# Fitting a minibinder to an actinomycete hydroxylase

A phenylalanine on one of the target's helices was the landmark of this site, with a glutamine-bearing helix and a glycine-rich loop nearby. The target was a hydroxylase from Actinomycetes, and the binder was a three-helix miniprotein of 65 residues. Nothing was measured: the structures were predicted, and every binding outcome was inferred from them.

Target sequence: MDQDPAGAPGYDAAVVDLLGVLAYGELTAFIRMAGDCDLAPTLALKTRMGHLATVDFQHYEQLLEHMRERGIDPDAAMAPFVAPFSAFHERTRPRGWLEGLVKAYVGDGIAKDFYKEMSALVDEETRAVMSAALEDAGQADFVVEIVRDTIRSDAAAAGRLALWGRRLLGEALSQAQVVAVERDAMSALLVGGGLDLGEVGRMFSRLTENHQRRMTRMGLDA

Starting binder: HKTLAEQAHELMSGDFSIEAKEHAVILIRGKAKRLAKSGKDPEFLESVREALAVAEQMLAEEKAQ

Modelled complex:
Amino acid sequence: MDQDPAGAPGYDAAVVDLLGVLAYGELTAFIRMAGDCDLAPTLALKTRMGHLATVDFQHYEQLLEHMRERGIDPDAAMAPFVAPFSAFHERTRPRGWLEGLVKAYVGDGIAKDFYKEMSALVDEETRAVMSAALEDAGQADFVVEIVRDTIRSDAAAAGRLALWGRRLLGEALSQAQVVAVERDAMSALLVGGGLDLGEVGRMFSRLTENHQRRMTRMGLDA
Amino acid sequence: HKTLAEQAHELMSGDFSIEAKEHAVILIRGKAKRLAKSGKDPEFLESVREALAVAEQMLAEEKAQ
Repeated sequence: MDQDPAGAPGYDAAVVDLLGVLAYGELTAFIRMAGDCDLAPTLALKTRMGHLATVDFQHYEQLLEHMRERGIDPDAAMAPFVAPFSAFHERTRPRGWLEGLVKAYVGDGIAKDFYKEMSALVDEETRAVMSAALEDAGQADFVVEIVRDTIRSDAAAAGRLALWGRRLLGEALSQAQVVAVERDAMSALLVGGGLDLGEVGRMFSRLTENHQRRMTRMGLDA
Repeated sequence: HKTLAEQAHELMSGDFSIEAKEHAVILIRGKAKRLAKSGKDPEFLESVREALAVAEQMLAEEKAQ
């Protein structure tokens, strides 16, 4: 408790920001998955996507409950992230159902990787709450199944989705900058008391490797 | 035992997107600002400023290409 970010000036504000951005991320993931669910081509796929959306909403509710237990106003905590998330979603508007699924897997994947890196910098209680909200409850397998099935019979789709995935990587990294680095408390948490640029580089390598793994799982060139 | 400037050079030389490198520059700049405000550690501040100068120059060169 006495050595780490927990004792640093602005630590409590950083925790508020992390819980707020993660909660808003889950709320928007729910909204987007539910909207994409309407586009699904079969009742069976609508049902599977409906389930995935409810998982996101359950994570959202758990984060809100935790914030309230700590005396954090969830609406105030989420408010700074509404505009930048809206801007990100406008820049990354999918052309249809399949691009929406890829966006959910790739975009959420990059964001969740970044929040997992941030979670290593916070106290054990906060980290446990974040880890629970970051769990994937079947979305990855679902998207991979659908994309692999599609590109097996449509090679042109594979090329288009690979390009889409690369665009999503660039946009999600820019969003991480706006969300995490431009807020003073979160920026201070990220670089801590000492500055270790070797560790920053290793973090970026992990994010890049995870993105490449997600693309490869879908059968797409990264 | 690499200096922060050497670490910055290695980071900015890495095979990362230009967005990731912009992120790194903002982190270093933020650290320098916080150290300057605190006034506590002038030798560390100078090291961070040297690293920032290296990182900013390398980013600018990459963006010009």

At the outset, the binder's second helix ran from target Phe204, past Gln177 and Val181, to the loop around Gly193. Its first helix lay against target Leu195 and Leu197. All swaps below were in the binder, and all residues numbered above 100 belonged to the target.

## Around the glycine-rich loop

Trial 1 changed leucine 4 to tryptophan and arginine 34 to leucine. Leu4 had rested on target Leu195, and Arg34 on Ala188. Predicted affinity hardly moved, so the starting design stayed. Trp4 reached both Leu195 and Leu197, and Leu34 met Val191, but binder Phe44 and Val48 lost their loop contacts. The gains and losses may have cancelled.

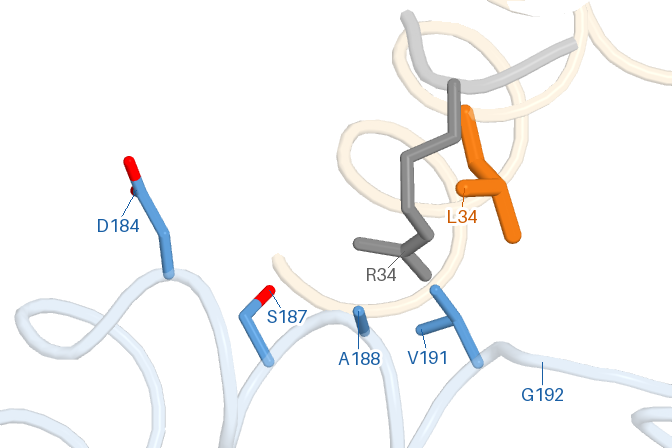
Arginine 34 to leucine near target Ala188 and Val191, with the old side chain gray, the new one orange and target residues blue. The close-ups each come from a single predicted structure, whose polar contacts are dashed; only those that persist from model to model count as bonds in the text.

Trial 2 combined leucine 4 to methionine, leucine 11 to isoleucine and isoleucine 28 to methionine. Leu4 had touched target Leu195, Ile28 had touched Leu197, and Leu11 had spanned Leu197, Val200 and Phe204. The variant greatly underperformed the starting design in silico. It had no reliable placement on the target, leaving no contacts to explain why.

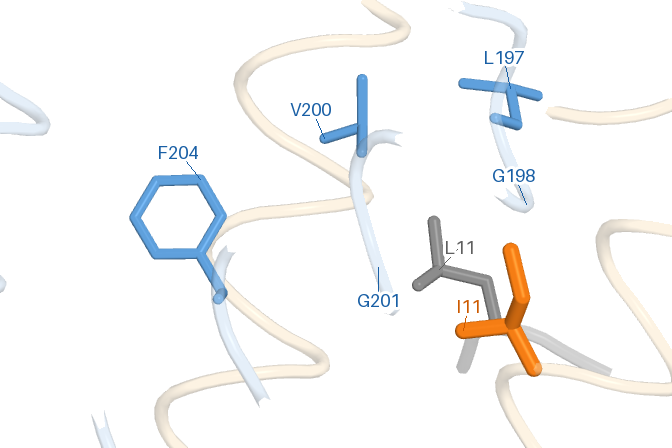
Leucine 11 to isoleucine beside target Leu197, Val200 and Phe204.

## Between target Gln177 and Phe204

Trial 3 swapped histidine 23 to phenylalanine, isoleucine 28 to methionine and glycine 30 to leucine. His23 had sat against target Phe114 and Phe204, and Ile28 against Leu197, while Gly30 had no consistent partner. Predicted affinity rose sharply, and this became the best design so far, with all three swaps carried forward.

Phe23 kept both aromatic neighbours and added Ala176, Gln177 and Ala180. Leu30 reached Ala180 and Ser187, and Met28 stayed on Leu197. A nonpolar ring probably suited this largely greasy patch better than histidine did, while leucine offered more surface and a stronger helix preference than glycine. The gain could not be assigned to any one swap.

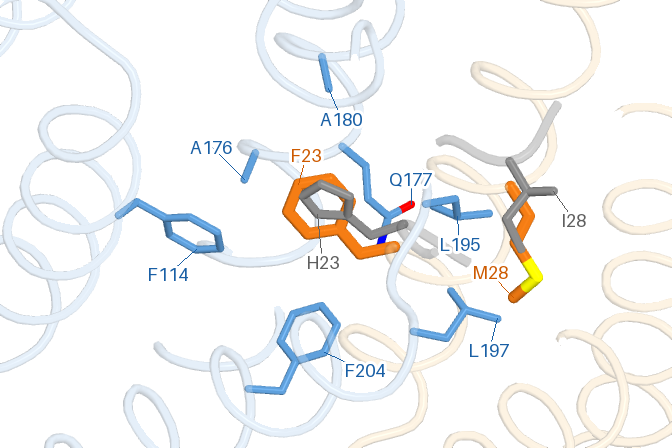
Histidine 23 to phenylalanine and isoleucine 28 to methionine, with target Phe114, Gln177, Leu197 and Phe204.

In trial 4, the swaps were phenylalanine 23 to asparagine, leucine 30 to glycine and alanine 36 to lysine. Phe23 had bridged the target's aromatic pair and Gln177 helix, Leu30 had covered Ala180 and Ser187, and Ala36 had lain outside the interface. Predicted affinity was much lower than for the best design so far. Asn23 hydrogen-bonded to Gln177 and kept Phe204, but neither Gly30 nor Lys36 engaged the target. The new bond apparently could not repay the lost nonpolar packing.

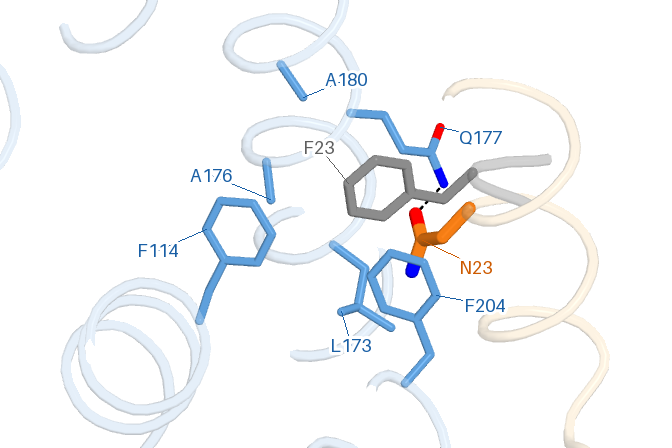
Phenylalanine 23 to asparagine among target Phe114, Gln177 and Phe204.

Trial 5 changed phenylalanine 16 to asparagine, phenylalanine 23 to serine and leucine 27 to phenylalanine. Phe16 had covered target Gly201, Phe204 and Ser205, Phe23 the patch beside Phe114, and Leu27 the cluster of Leu190, Val191 and Val200. Together they were predicted to impair binding severely. Asn16 made only a hydrogen bond to Ser205, and Ser23 touched only Phe204. Phe27 spread onto Leu195 and Phe204, seemingly too little to offset the two missing rings.

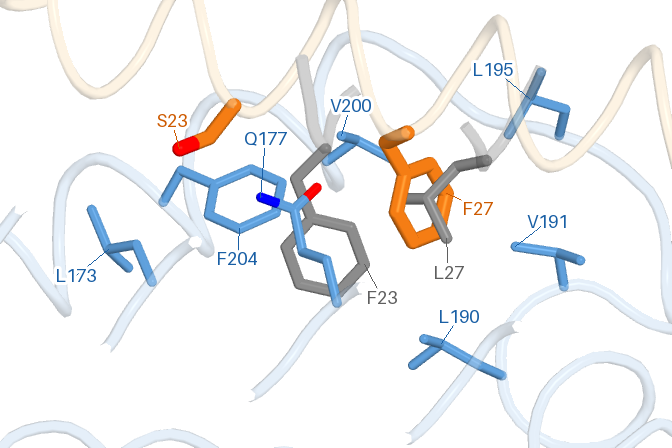
Leucine 27 to phenylalanine and phenylalanine 23 to serine, with target Gln177, Leu190, Val200 and Phe204.

Trial 6 brought together methionine 12 to asparagine, phenylalanine 23 to asparagine and valine 25 to isoleucine. Of the old residues, only Phe23 had steadily touched the target, around Phe114 and Phe204. Predicted affinity fell steeply. No trustworthy bound arrangement emerged, though the parallel with trial 4 made loss of the ring a plausible cause.

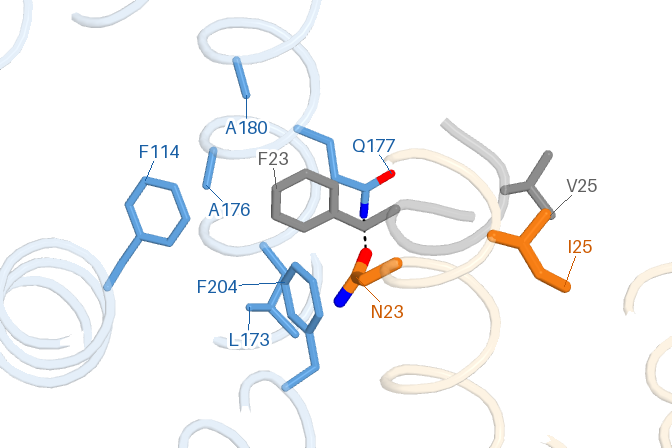
Phenylalanine 23 to asparagine and valine 25 to isoleucine, with target Phe114, Gln177 and Phe204.

Trial 7 paired phenylalanine 23 to methionine with leucine 27 to phenylalanine. The old residues had occupied the target's Phe114 patch and Leu190 cluster, respectively. The result was a far poorer predicted binder. Met23 held Ala176, Gln177 and Phe204 but missed Phe114 and Ala180, while Phe27 added Met203. A flexible chain may have filled the patch less well than a ring, despite being hydrophobic.

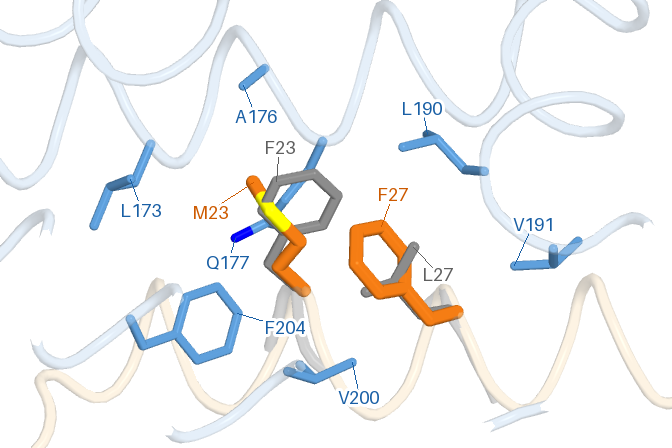
Phenylalanine 23 to methionine and leucine 27 to phenylalanine near target Gln177, Leu190, Val191 and Phe204.

## Along target Leu195 and Leu197

Trial 8 swapped alanine 8 to tryptophan, methionine 28 to phenylalanine and lysine 31 to leucine. Ala8 had grazed target Leu197, and Met28 had rested on it. Lys31 had lain along Val191 and Leu195, hydrogen-bonding to the backbone of Val191 and Gly193. This design underperformed badly in silico and could not be placed with confidence. Leucine's side chain could not supply those bonds, and two new rings may have crowded Leu197.

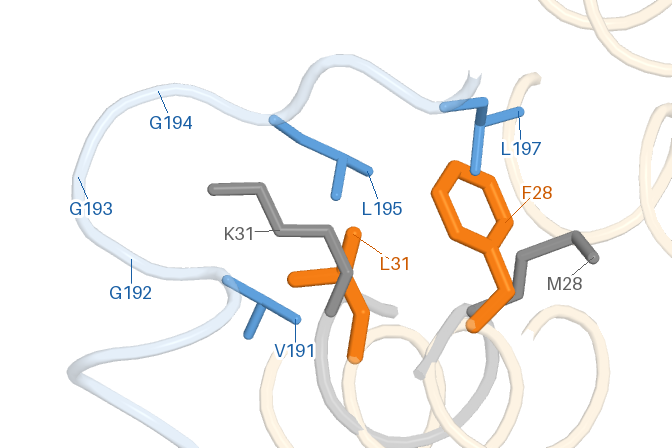
Lysine 31 to leucine and methionine 28 to phenylalanine beside target Val191, Gly193, Leu195 and Leu197.

Trial 9 changed alanine 24 to tryptophan and methionine 28 to tyrosine. Ala24 had just brushed target Val200 and Phe204, with Met28 on Leu197. Predicted affinity dropped a long way, and the binding mode was uncertain. Too much bulk on a closely fitting helix face was a reasonable guess, with no contacts to confirm it.

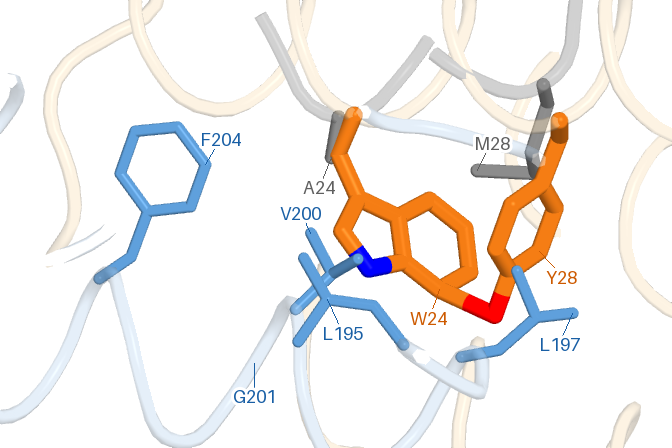
Alanine 24 to tryptophan and methionine 28 to tyrosine, with target Leu197, Val200 and Phe204.

## Beside target Gly170 and Leu173

Trial 10 combined glutamate 19 to tyrosine, phenylalanine 23 to serine and phenylalanine 44 to tyrosine. Glu19 had touched target Gly170 and Leu173 and bonded to Gln177 through its own backbone. Phe23 had filled the Phe114 patch, and Phe44 had skimmed Leu195. Predicted affinity was far lower. Tyr19 kept Gly170 and Leu173, and Tyr44 bonded to the Leu195 backbone, but Ser23 retained only Phe204. The vacated patch was the likeliest cost.

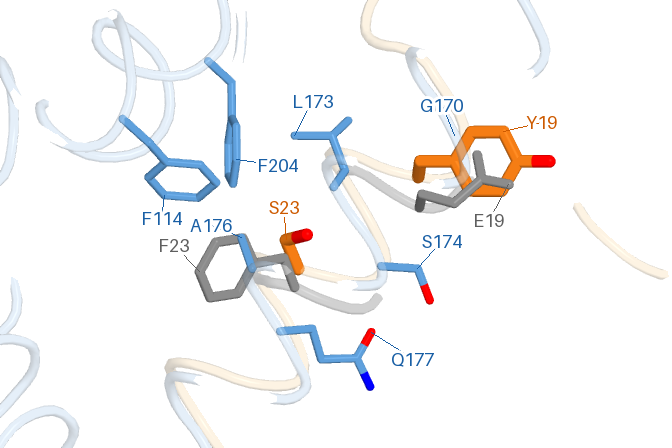
Phenylalanine 23 to serine and glutamate 19 to tyrosine among target Phe114, Gly170, Leu173 and Phe204.

In trial 11, glutamate 19 to threonine accompanied phenylalanine 23 to threonine. Between them, the old residues had covered the target helix from Gly170 to Ala180, plus the aromatic pair. The swaps were predicted to impair binding, though less drastically than those in trial 10. Thr23 hydrogen-bonded to Gln177 and kept Phe204, but lost Phe114, Ala176 and Ala180. Thr19 lay against Leu173, Gln177 and Phe204, perhaps cushioning the loss.

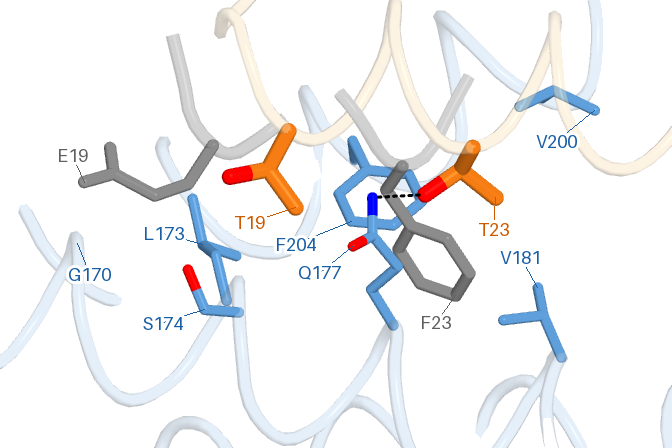
Phenylalanine 23 to threonine and glutamate 19 to threonine near target Leu173, Gln177 and Phe204.

## From the loop backbone to the Phe204 helix

Trial 12 swapped leucine 11 to tryptophan and lysine 31 to phenylalanine. Leu11 had leaned on target Leu197, and Lys31 had bonded to the backbone at Val191 and Gly193. A much poorer predicted binder resulted, with no dependable pose. As in trial 8, extra bulk near Leu197 came with the loss of lysine's hydrogen-bond donor, and either could have mattered.

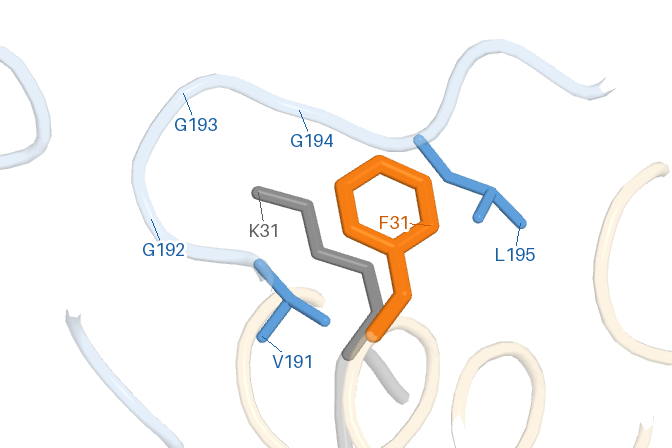
Lysine 31 to phenylalanine beside the target stretch from Val191 to Leu195.

Trial 13 changed leucine 11 to methionine, phenylalanine 23 to leucine and lysine 31 to valine. Their respective target partners had been Leu197, the Phe114 patch and the glycine-rich loop. Predicted affinity fell heavily, and the binder shifted on the target. Met11 added Gly201, Leu23 sat on Leu173 and Phe204, and Val31 touched Val191 without hydrogen bonding. Loosening two separate anchors may have let the helix slide.

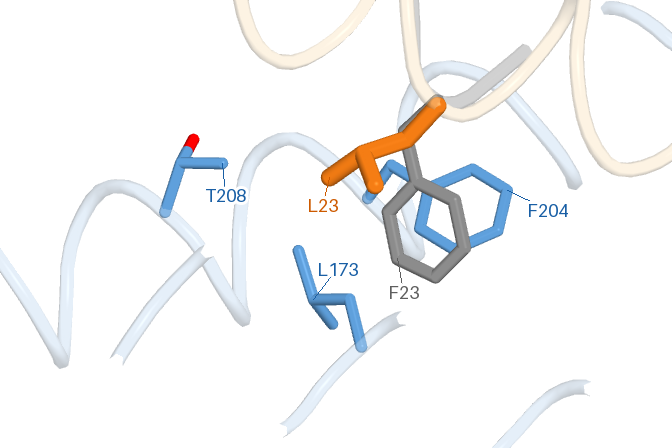
Phenylalanine 23 to leucine near target Leu173, Phe204 and Thr208, with the old binder laid onto the new pose.

Trial 14 paired glutamine 7 to methionine with phenylalanine 16 to leucine. Gln7 had touched target Leu197 and bonded to its backbone, while Phe16 had covered Gly201, Phe204 and Ser205. Predicted affinity was about the same, and neither swap was kept. Met7 still met Leu197 and Leu16 still met Phe204, suggesting that nonpolar contact was enough at these positions.

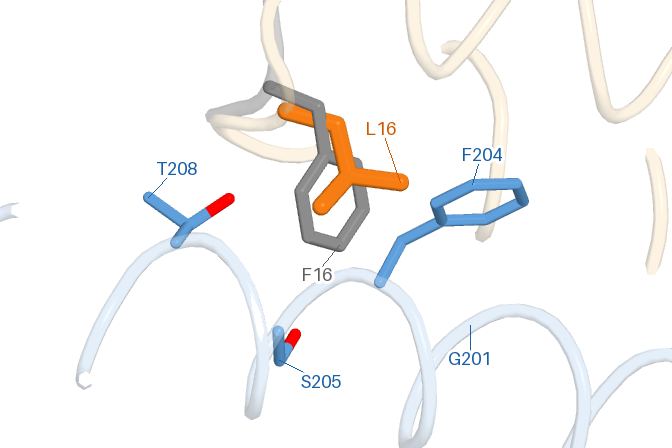
Phenylalanine 16 to leucine beside target Gly201, Phe204 and Ser205.

Trial 15 combined glutamate 22 to leucine, phenylalanine 23 to leucine and leucine 27 to phenylalanine. Glu22 had only grazed target Gln177, while Phe23 and Leu27 had occupied the Phe114 patch and Leu190 cluster. In silico, the variant roughly matched the best design so far without replacing it.

Leu22 had no lasting contact, and Leu23 lay on Leu173 and Phe204. Phe27 kept the cluster and extended to Leu195, Met203 and Phe204, and binder Ser17 bonded to Thr208. The larger residue at 27 may have compensated for the smaller one at 23. If so, that depended on context, since Phe27 had not rescued the designs carrying Ser23 or Met23.

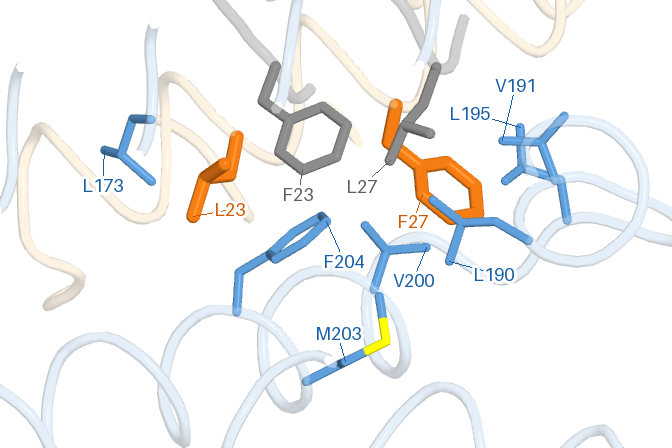
Leucine 27 to phenylalanine and phenylalanine 23 to leucine among target Leu173, Leu190, Met203 and Phe204.

## The contact face of the binder's second helix

Trial 16 swapped alanine 20 to aspartate, alanine 24 to valine and methionine 28 to isoleucine. Ala20 had touched target Phe204, Ala24 had brushed Val200 and Phe204, and Met28 had touched Leu197. Predicted binding was essentially unchanged, so the swaps were dropped. Asp20 bonded to Gln177, Val24 settled against Phe204 and Ile28 added Leu195. Binder Glu19 lost Gly170 and Leu173, however, possibly offsetting those gains.

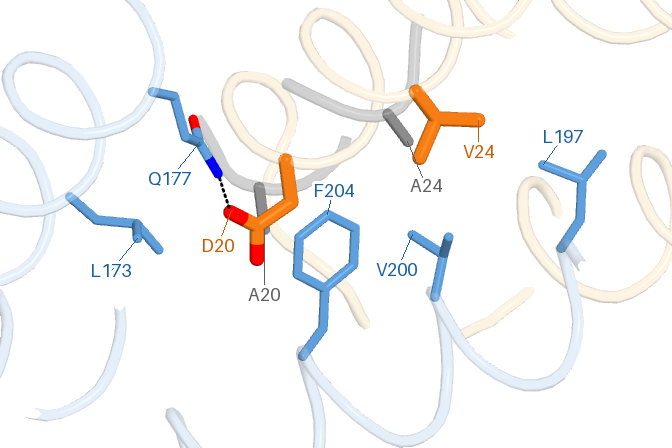
Alanine 20 to aspartate and alanine 24 to valine near target Gln177, Val200 and Phe204.

Trial 17 changed alanine 24 to methionine and valine 54 to leucine. Ala24 had scarcely reached target Val200 and Phe204, and Val54, in the third helix, had no regular target partner. The variant outperformed the best design so far in silico, and both swaps were carried forward.

Met24 rested against Phe204 and Leu54 stayed off the target, while binder Glu19 lost its backbone bond to Gln177. Methionine may have bent into space that alanine left empty. Yet Val24 had also reached Phe204 without a net gain, so the precise fit, or an effect of Leu54 on the binder's fold, could have been responsible.

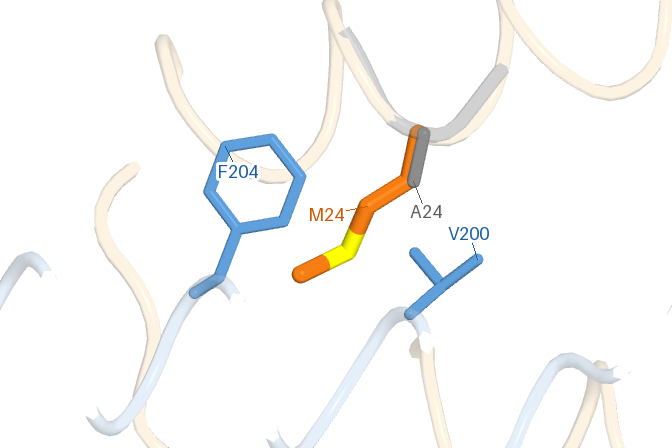
Alanine 24 to methionine beside target Val200 and Phe204.

Trial 18 paired isoleucine 26 to serine with lysine 31 to glutamate. Ile26 had touched target Gln177 and Val181, and Lys31 had bonded to the backbone of Val191 and Gly193. Predicted affinity held about level, and the swaps were not adopted. Ser26 kept only Gln177. Glu31 lay along Gly194 and Leu195 and bonded to the Leu195 backbone, while binder Arg34 took up a bond to the Val191 backbone. Because a backbone offers both donors and acceptors, the loop could probably accommodate either charge.

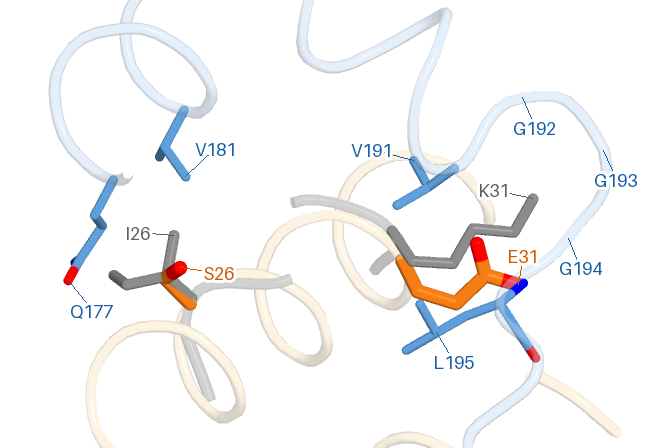
Lysine 31 to glutamate and isoleucine 26 to serine, with target Gln177, Val181, Gly194 and Leu195.

## The whole interface

The best design overall came from trial 17, and its predicted affinity was far higher than the starting binder's. It carried Phe23, Met28 and Leu30 from trial 3, plus Met24 and Leu54, and its interface was modelled with confidence.

Final binder: HKTLAEQAHELMSGDFSIEAKEFMVILMRLKAKRLAKSGKDPEFLESVREALALAEQMLAEEKAQ

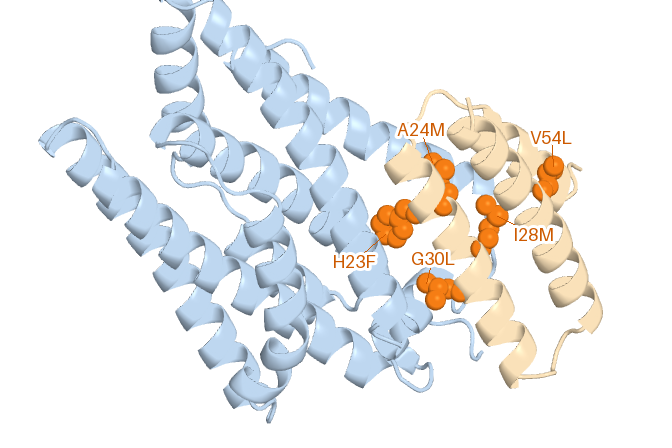
The final complex, with the target pale blue, the binder pale orange and side chains that differ from the start as orange spheres.

The predictions favored a continuous nonpolar face on the binder's second helix. At its centre, phenylalanine at 23 linked target Phe114 and Phe204 to the Gln177 helix. Leucine at 27 covered Leu190, Val191 and Val200, leucine at 30 ended up on Ala180 and Val181, and methionine at 24 joined a hydrophobic residue at 16 around Phe204. Leucine at 23 kept pace only alongside Phe27 and Leu22.

Toward the loop, the predictions favored medium-sized nonpolar side chains at binder positions 11 and 28 against target Leu197, and a long polar one at 31 that could hydrogen-bond to the target backbone. The things to avoid, although seen only in combined swaps, were small polar residues at 23, nonpolar residues at 31, and bulky aromatics at 8, 11, 24 or 28.